Designing a nanobody against a DUF2283 domain-containing protein

The target is a DUF2283 domain-containing protein: MAKEIVQEEIIEEIFKATPHLLKFPVGKMWIDYDQEADVLYISFKRPQKATDSEMLDNGILLRYIGEELVGITILEASKRSG

The starting nanobody, numbered sequentially like the target, is: QVQLVESGGGLVQPGGSLRLSCAASRSISSAIRNGWYRQAPGKERESVASHLSGGNTYYADSVKGRFTISRDNAKNTVYLQMNSLKPEDTAVYYCTTRLDPDTYLSWGQGTQVTVSS

Here is the predicted structure of the unmutated complex.
Amino acid sequence: MAKEIVQEEIIEEIFKATPHLLKFPVGKMWIDYDQEADVLYISFKRPQKATDSEMLDNGILLRYIGEELVGITILEASKRSG
Amino acid sequence: QVQLVESGGGLVQPGGSLRLSCAASRSISSAIRNGWYRQAPGKERESVASHLSGGNTYYADSVKGRFTISRDNAKNTVYLQMNSLKPEDTAVYYCTTRLDPDTYLSWGQGTQVTVSS
Repeated sequence: MAKEIVQEEIIEEIFKATPHLLKFPVGKMWIDYDQEADVLYISFKRPQKATDSEMLDNGILLRYIGEELVGITILEASKRSG
Repeated sequence: QVQLVESGGGLVQPGGSLRLSCAASRSISSAIRNGWYRQAPGKERESVASHLSGGNTYYADSVKGRFTISRDNAKNTVYLQMNSLKPEDTAVYYCTTRLDPDTYLSWGQGTQVTVSS
């Protein structure tokens, strides 16, 4: 019972997220939430070396290799509402 | 794994300055993020400053304009210059490093900063 309830809640969140994830023009995505730092790393390629980046607003950083967007860093991730 | 050792903490009067150092055991020149956090007694740990890919920096609103994060790649050291210190800045300060998205965050042991008359 408790295991099934937890699984249903997770599945519901996945269903909510799926349409947004499909909007990305990539076939692979890695998501790593650093809970201790409250930083969300989204990567479109692996492995990565640090390259150029661009800060979009207070705490959202785009990461590039050359002209290619390879990831996004979201600082203070739990405090953002979308 | 990166070992981090903080130094430079101490007792300082309001309006004073301190420079914290964080020495890393290996190269951090390409680290995806180097950060400073602080924790005051009875409070949650909070982000203070970040040094990011491409040399971008990010600061908590409470320290913006007073604190500056920097990195010396030749010395494998990250600094936090703290100016115009206030009693509210009293906390244990921790440095962090994350080398890339596939690694774990490394933490230092912390250094105490006390701002008091």

All structures and binding effects here are computed predictions, not experimental measurements.

What do R33F in the binder's CDR1 loop and G54D in CDR2 do? Together they are predicted to be severely damaging. Arg33 rests against the target's Val39, and Gly54 only grazes target Thr51 and Ser53. The variant has no reliable pose, so the contacts cannot explain the loss.

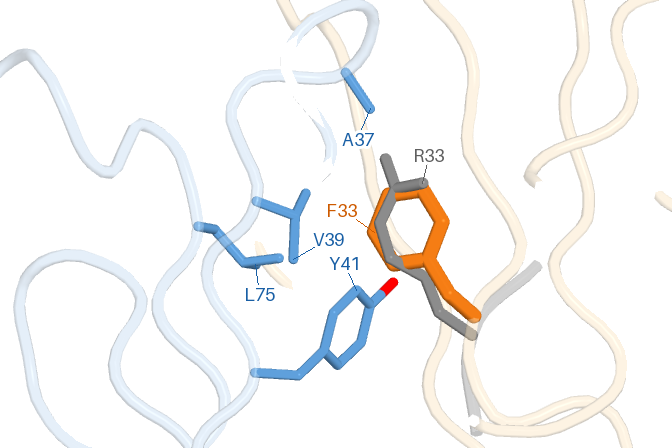
R33F near target Val39 and Tyr41, with the old side chain gray, the new one orange and target residues blue. Each close-up shows one of several predicted models, with close polar atoms joined by dashes; the description keeps to bonds found in a majority of the models.

How do S30I in CDR1 and S53F in CDR2 fare? They are predicted to weaken binding greatly. Binder Ser30 skims the target's Ala50, while binder Ser53 makes a backbone hydrogen bond to the target's own Ser53. Bulkier side chains may crowd this edge, but the variant cannot be placed with confidence.

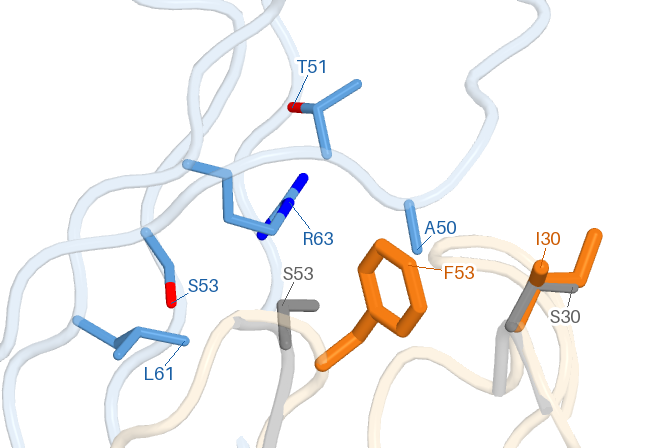
S53F and S30I overlaid on the earlier pose, near target Ala50, Ser53 and Leu61.

What about I32E, Y58S and P101H, one in each CDR? The trio is predicted to be very harmful. Ile32 packs against target Tyr41 and Arg63, Tyr58 covers target Leu75 and hydrogen-bonds to Glu76, and Pro101 makes only glancing contact. Stripping two packing side chains is a plausible cause, though no dependable pose emerges.

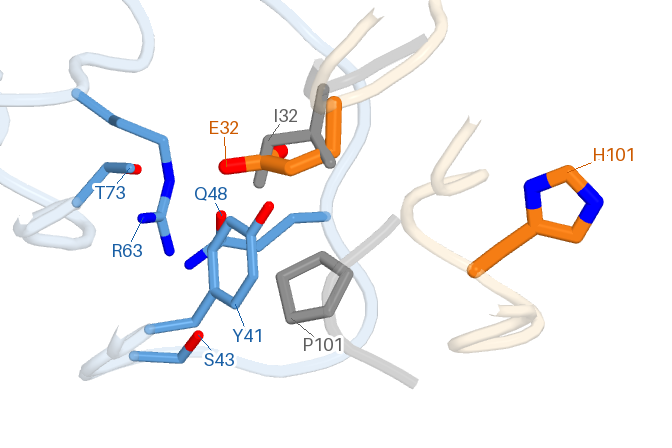
P101H and I32E overlaid on the earlier pose, near target Tyr41 and Arg63.

What follows from P101L and L105S, both in CDR3? They are predicted to boost binding greatly, and the variant becomes the running best. Leu101 packs on the target's Tyr41, which proline only brushed. Ser105 hydrogen-bonds to target Asp34, replacing leucine's packing on Asp34 and Ala37. Both matches make chemical sense, grease against a ring and a hydroxyl against a carboxylate, but their shares cannot be separated.

Other contacts shift too. Binder Arg33 takes over the Asp34 salt bridge from Arg98 and hydrogen-bonds to Tyr41, and framework Ser47 meets target Glu76. Binder Ile32 loses target Arg63, and binder Asn56 loses its bond to target Ser53.

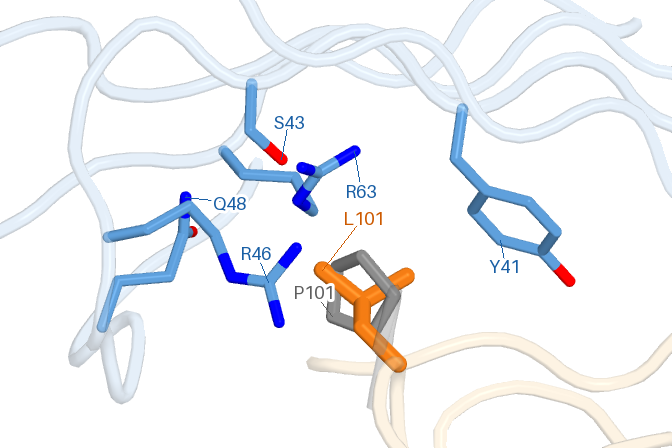
P101L beside target Tyr41, Gln48 and Arg63.

How does this design respond to S50A and Y59N in CDR2 with L101R in CDR3? Binding is predicted to diminish sharply. Position 50 hardly reaches target Leu75 either way, and Asn59 loses Tyr59's backbone hydrogen bond to target Asn58. Arg101 packs on target Tyr41 and Gln48 but brings positive charge close to Arg63. That repulsion may contribute, even though binder Arg98 regains its salt bridge to target Asp34.

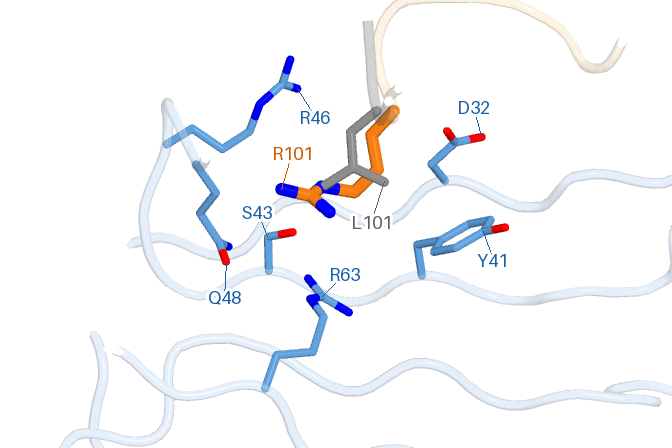
L101R among target Tyr41, Gln48 and Arg63.

What happens when R33F and G54D are made on the design carrying Leu101 and Ser105? Here they are predicted to be harmless, with no gain to carry forward. Phe33 gives up arginine's bonds to target Asp34 and Tyr41 and packs on Val39 and Leu75. Position 54 had no steady contact, but Asp54 hydrogen-bonds to target Ser53, as binder Asn56 does again. The same pair fared badly on the starting design, so its effect depends on the rest of the binder.

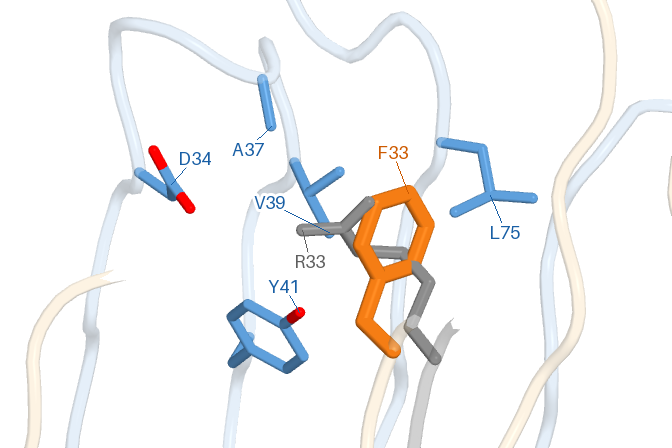
R33F among target Asp34, Val39, Tyr41 and Leu75.

What comes of S50I, N56H and Y58N, all in CDR2? They are predicted to be highly damaging. In the running best, Ser50 just reaches target Leu75, Asn56 lies on target Met55 and Leu61, and Tyr58 spans target Asn58, Gly59, Leu75 and Glu76. With no trustworthy pose for the variant, the cause remains open.

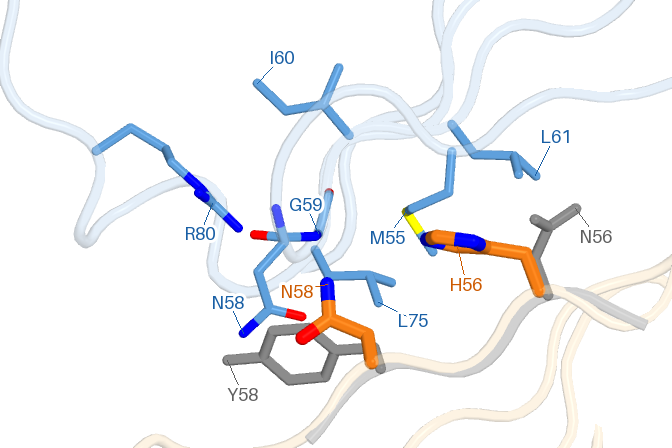
Y58N and N56H overlaid on the earlier pose, near target Met55, Leu61 and Leu75.

What is the effect of R33F with S53P in CDR2 and D102E in CDR3? The set is predicted to strengthen binding and becomes the running best. Phe33 again trades polar bonds for packing on target Val39 and Leu75. Pro53 swaps a hydrogen bond to target Ser53 for packing on Leu61. Glu102 keeps aspartate's salt bridge to target Arg46, and binder Leu101 now reaches target Gln48. Fuller cover of the hydrophobic strand residues may explain the gain, though no substitution is isolated.

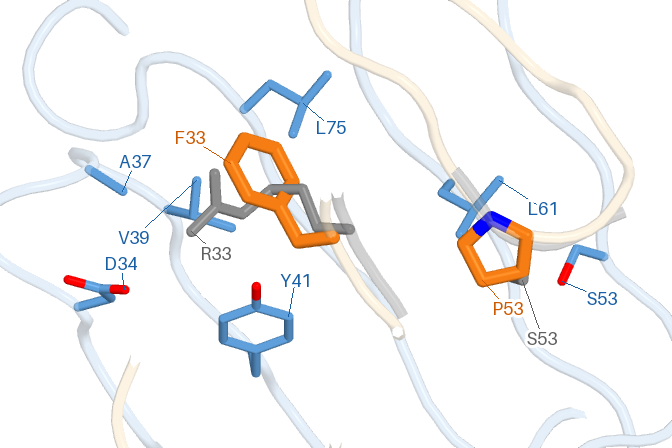
R33F and S53P with target Val39, Leu61 and Leu75.

How do T57S and Y58W in CDR2 compare with that design? They are predicted to be tolerated, and the running best stands. Position 57 only grazes target Met55 either way. Trp58 keeps tyrosine's packing on target Met55, Leu75 and Glu76 but loses Gly59 and the hydrogen bond to Glu76, which suggests that bond is dispensable.

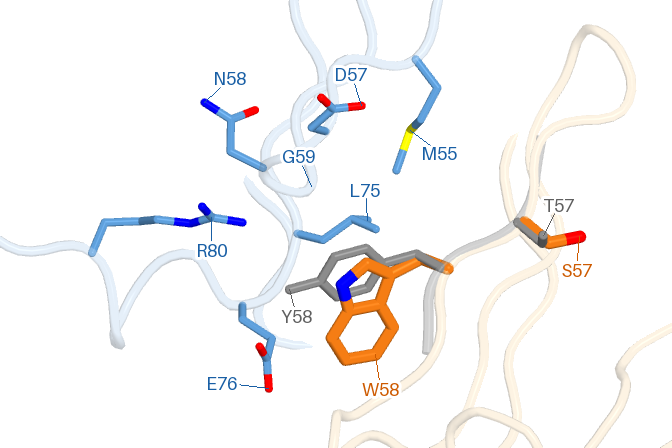
Y58W and T57S near target Met55, Leu75 and Glu76.

What do S50G in CDR2 and L101G and S105F in CDR3 bring? The predicted effect is very harmful, and no pose is convincing. Ser50 contributes little direct contact, but Leu101 packs on target Tyr41 and Gln48, and Ser105 bonds to target Asp34. Glycine cannot supply that packing, nor phenylalanine that side-chain bond, so both are suspects.

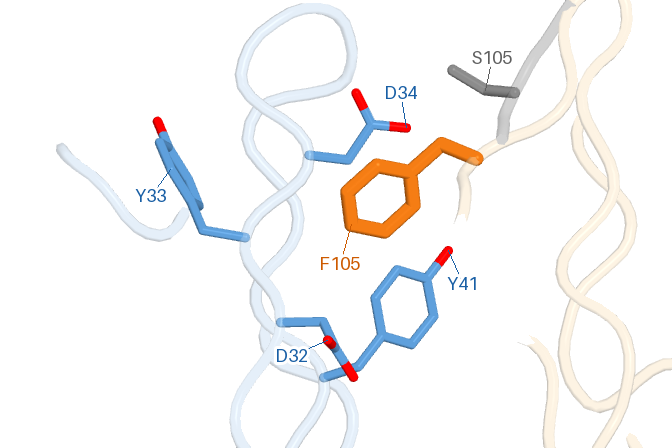
S105F near target Asp32, Asp34 and Tyr41.

How do I32R in CDR1 and R98K in CDR3 turn out? They are predicted to weaken binding. Lys98 preserves arginine's current contacts, a salt bridge to target Asp32 and packing on Tyr41. Arg32 leaves Tyr41 and hydrogen-bonds to the backbone of target Gln48 and Lys49, close to the like-charged Arg63. Binder Pro53 and Leu101 also lose target Leu61 and Gln48, respectively. Position 32 looks the likelier cause.

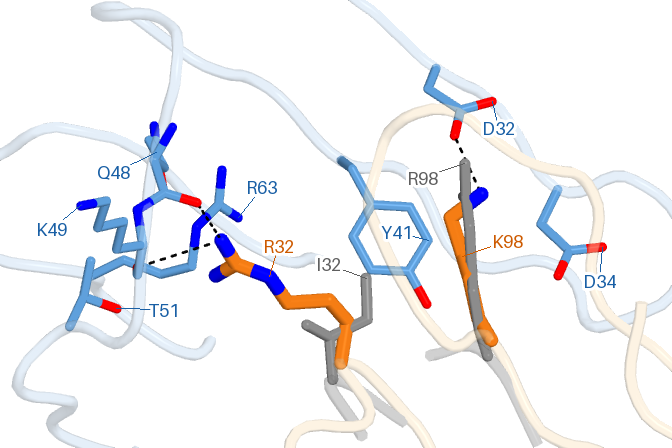
R98K and I32R with target Asp32, Tyr41, Gln48 and Arg63.

What if CDR2 takes N56W and Y58N? The pair is predicted to be harmless and is not kept. Trp56 retains asparagine's contacts with target Met55 and Leu61, adding Glu54 and a hydrogen bond to Ser53. Asn58 still touches target Met55 and Leu75 but loses Gly59 and Glu76. The gain at 56 may offset the loss at 58, where an aromatic ring is evidently not essential.

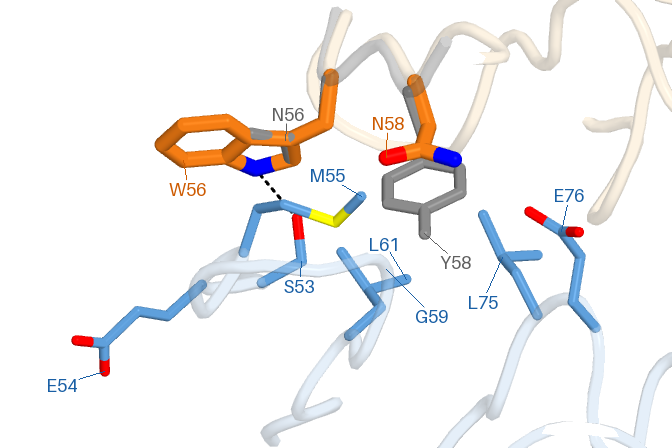
Y58N and N56W with target Ser53, Met55, Leu61 and Leu75.

Where do F33H in CDR1 and T103G in CDR3 lead? They are predicted to be tolerated, leaving the running best unchanged. His33 only brushes target Val39 and Leu75, where phenylalanine packs, and position 103 has no steady contact before or after. Binder Tyr58 gains target Asn58, while Leu101 loses target Gln48. Close packing at 33 thus appears optional.

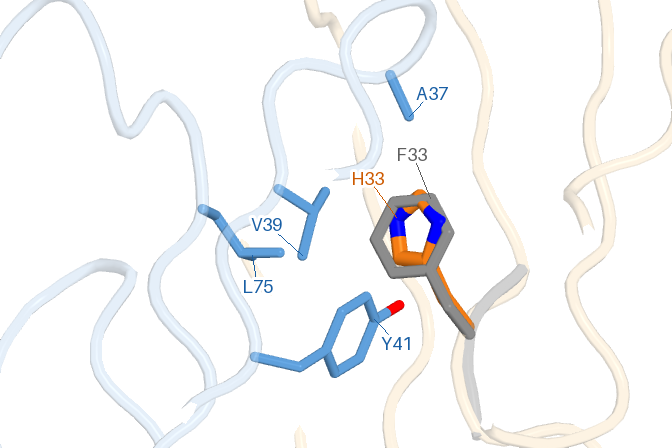
F33H beside target Val39, Tyr41 and Leu75.

What results from P53K and Y58K in CDR2? They are predicted to diminish binding. Lys53 loses proline's packing on target Leu61 and barely reaches Ser53. Lys58 keeps target Gly59 and Leu75 but loses Met55 and Glu76, forming no salt bridge with that acid. Binder Asn56 regains its bond to target Ser53, while Leu101 loses target Gln48. Charged side chains probably suit this largely hydrophobic patch poorly.

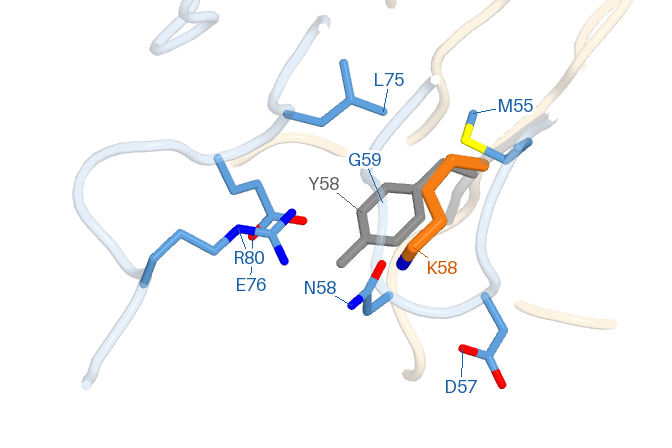
Y58K near target Met55, Gly59, Leu75 and Glu76.

How does I32V in CDR1 fare alongside T57V and Y58W in CDR2? Predicted binding is about unchanged, so none is kept. The shorter Val32 touches target Tyr41 only lightly, and Val57, like threonine, skims target Met55. Trp58 again packs on target Met55, Leu75 and Glu76 without the hydrogen bond. These conservative swaps seem to preserve enough of the fit.

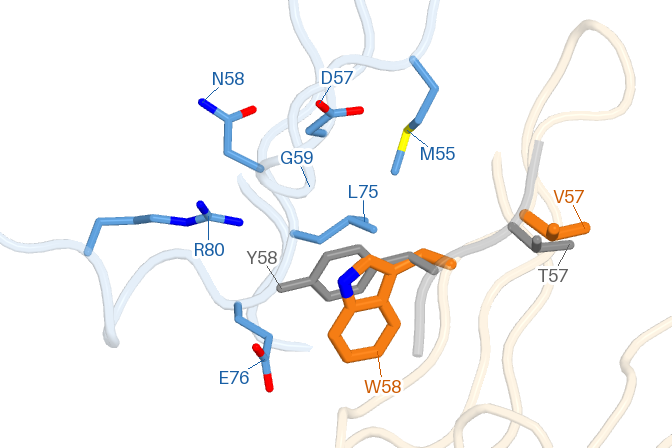
Y58W and T57V near target Met55, Leu75 and Glu76.

What do N56L in CDR2 and R98Q in CDR3 change? They are predicted to be harmless, and the running best stays. Leu56 keeps target Met55 and exchanges Leu61 for Ser53 and Glu54. Gln98 loses the salt bridge to target Asp32 but still packs on Tyr41. Binder Pro53 gains target Arg63, and Leu101 shifts from target Gln48 to Asp32. Packing may matter more than charge at 98.

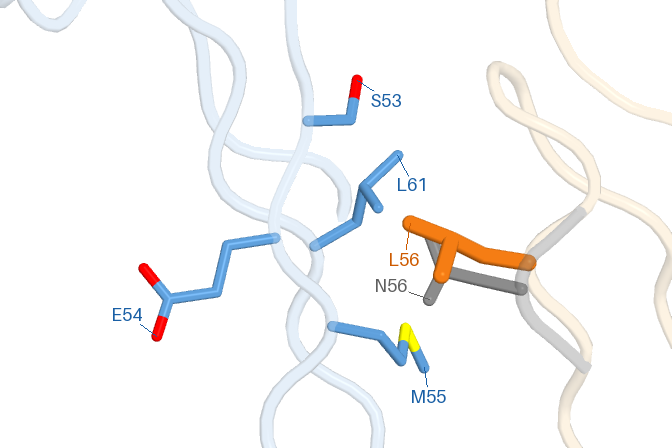
N56L with target Ser53, Glu54, Met55 and Leu61.

What about I32A in CDR1 with S50N and P53Q in CDR2? The combination is predicted to be damaging. Ala32 no longer reaches target Tyr41, and Gln53 trades packing on target Leu61 for a backbone hydrogen bond to Ser53. Asn50 packs on target Leu75, which serine only grazed, and binder Asn56 bonds to target Ser53, but Leu101 loses target Gln48. The lost packing probably outweighs these gains.

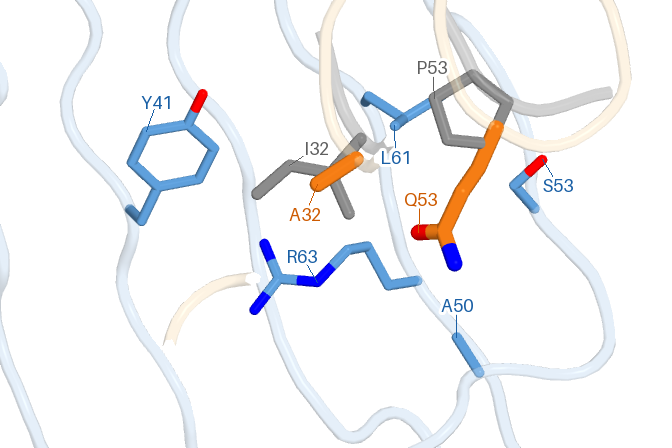
P53Q and I32A near target Tyr41, Ser53 and Leu61.

The overall best design carries R33F, S53P, P101L, D102E and L105S. It has a confidently modelled interface and is predicted to bind far more strongly than the start: QVQLVESGGGLVQPGGSLRLSCAASRSISSAIFNGWYRQAPGKERESVASHLPGGNTYYADSVKGRFTISRDNAKNTVYLQMNSLKPEDTAVYYCTTRLDLETYSSWGQGTQVTVSS

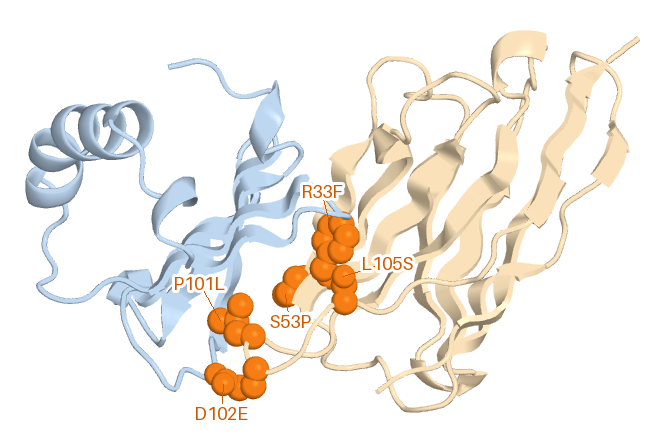
The final complex, with the target pale blue, the binder pale orange and side chains that differ from the start as orange spheres.

The predictions favor a binder that covers the target's exposed hydrophobic strand residues. Target Tyr41 is met by binder Ile32, Arg98 and Leu101, with leucine favored at 101 and isoleucine or valine at 32. Target Val39, Met55, Leu61 and Leu75 are covered by binder Phe33, Leu52, Pro53, Asn56 and Tyr58. Proline is favored at 53, while 33, 56 and 58 accept several side chains in suitable combinations.

Around this patch, the predictions favor a small hydrogen-bonding residue at binder 105 for target Asp34 and an acid at 102 for target Arg46. Framework Tyr37 and Trp107 hold target Ala37 and Glu36, though neither was varied.

They disfavor positive charge at binder 32 or 101, near target Arg63, shrinking those positions to alanine or glycine, and lysines at 53 and 58 together. Every variant replacing binder Ser50 also fares worse. Each trial combines substitutions, so these preferences for single positions remain inferences.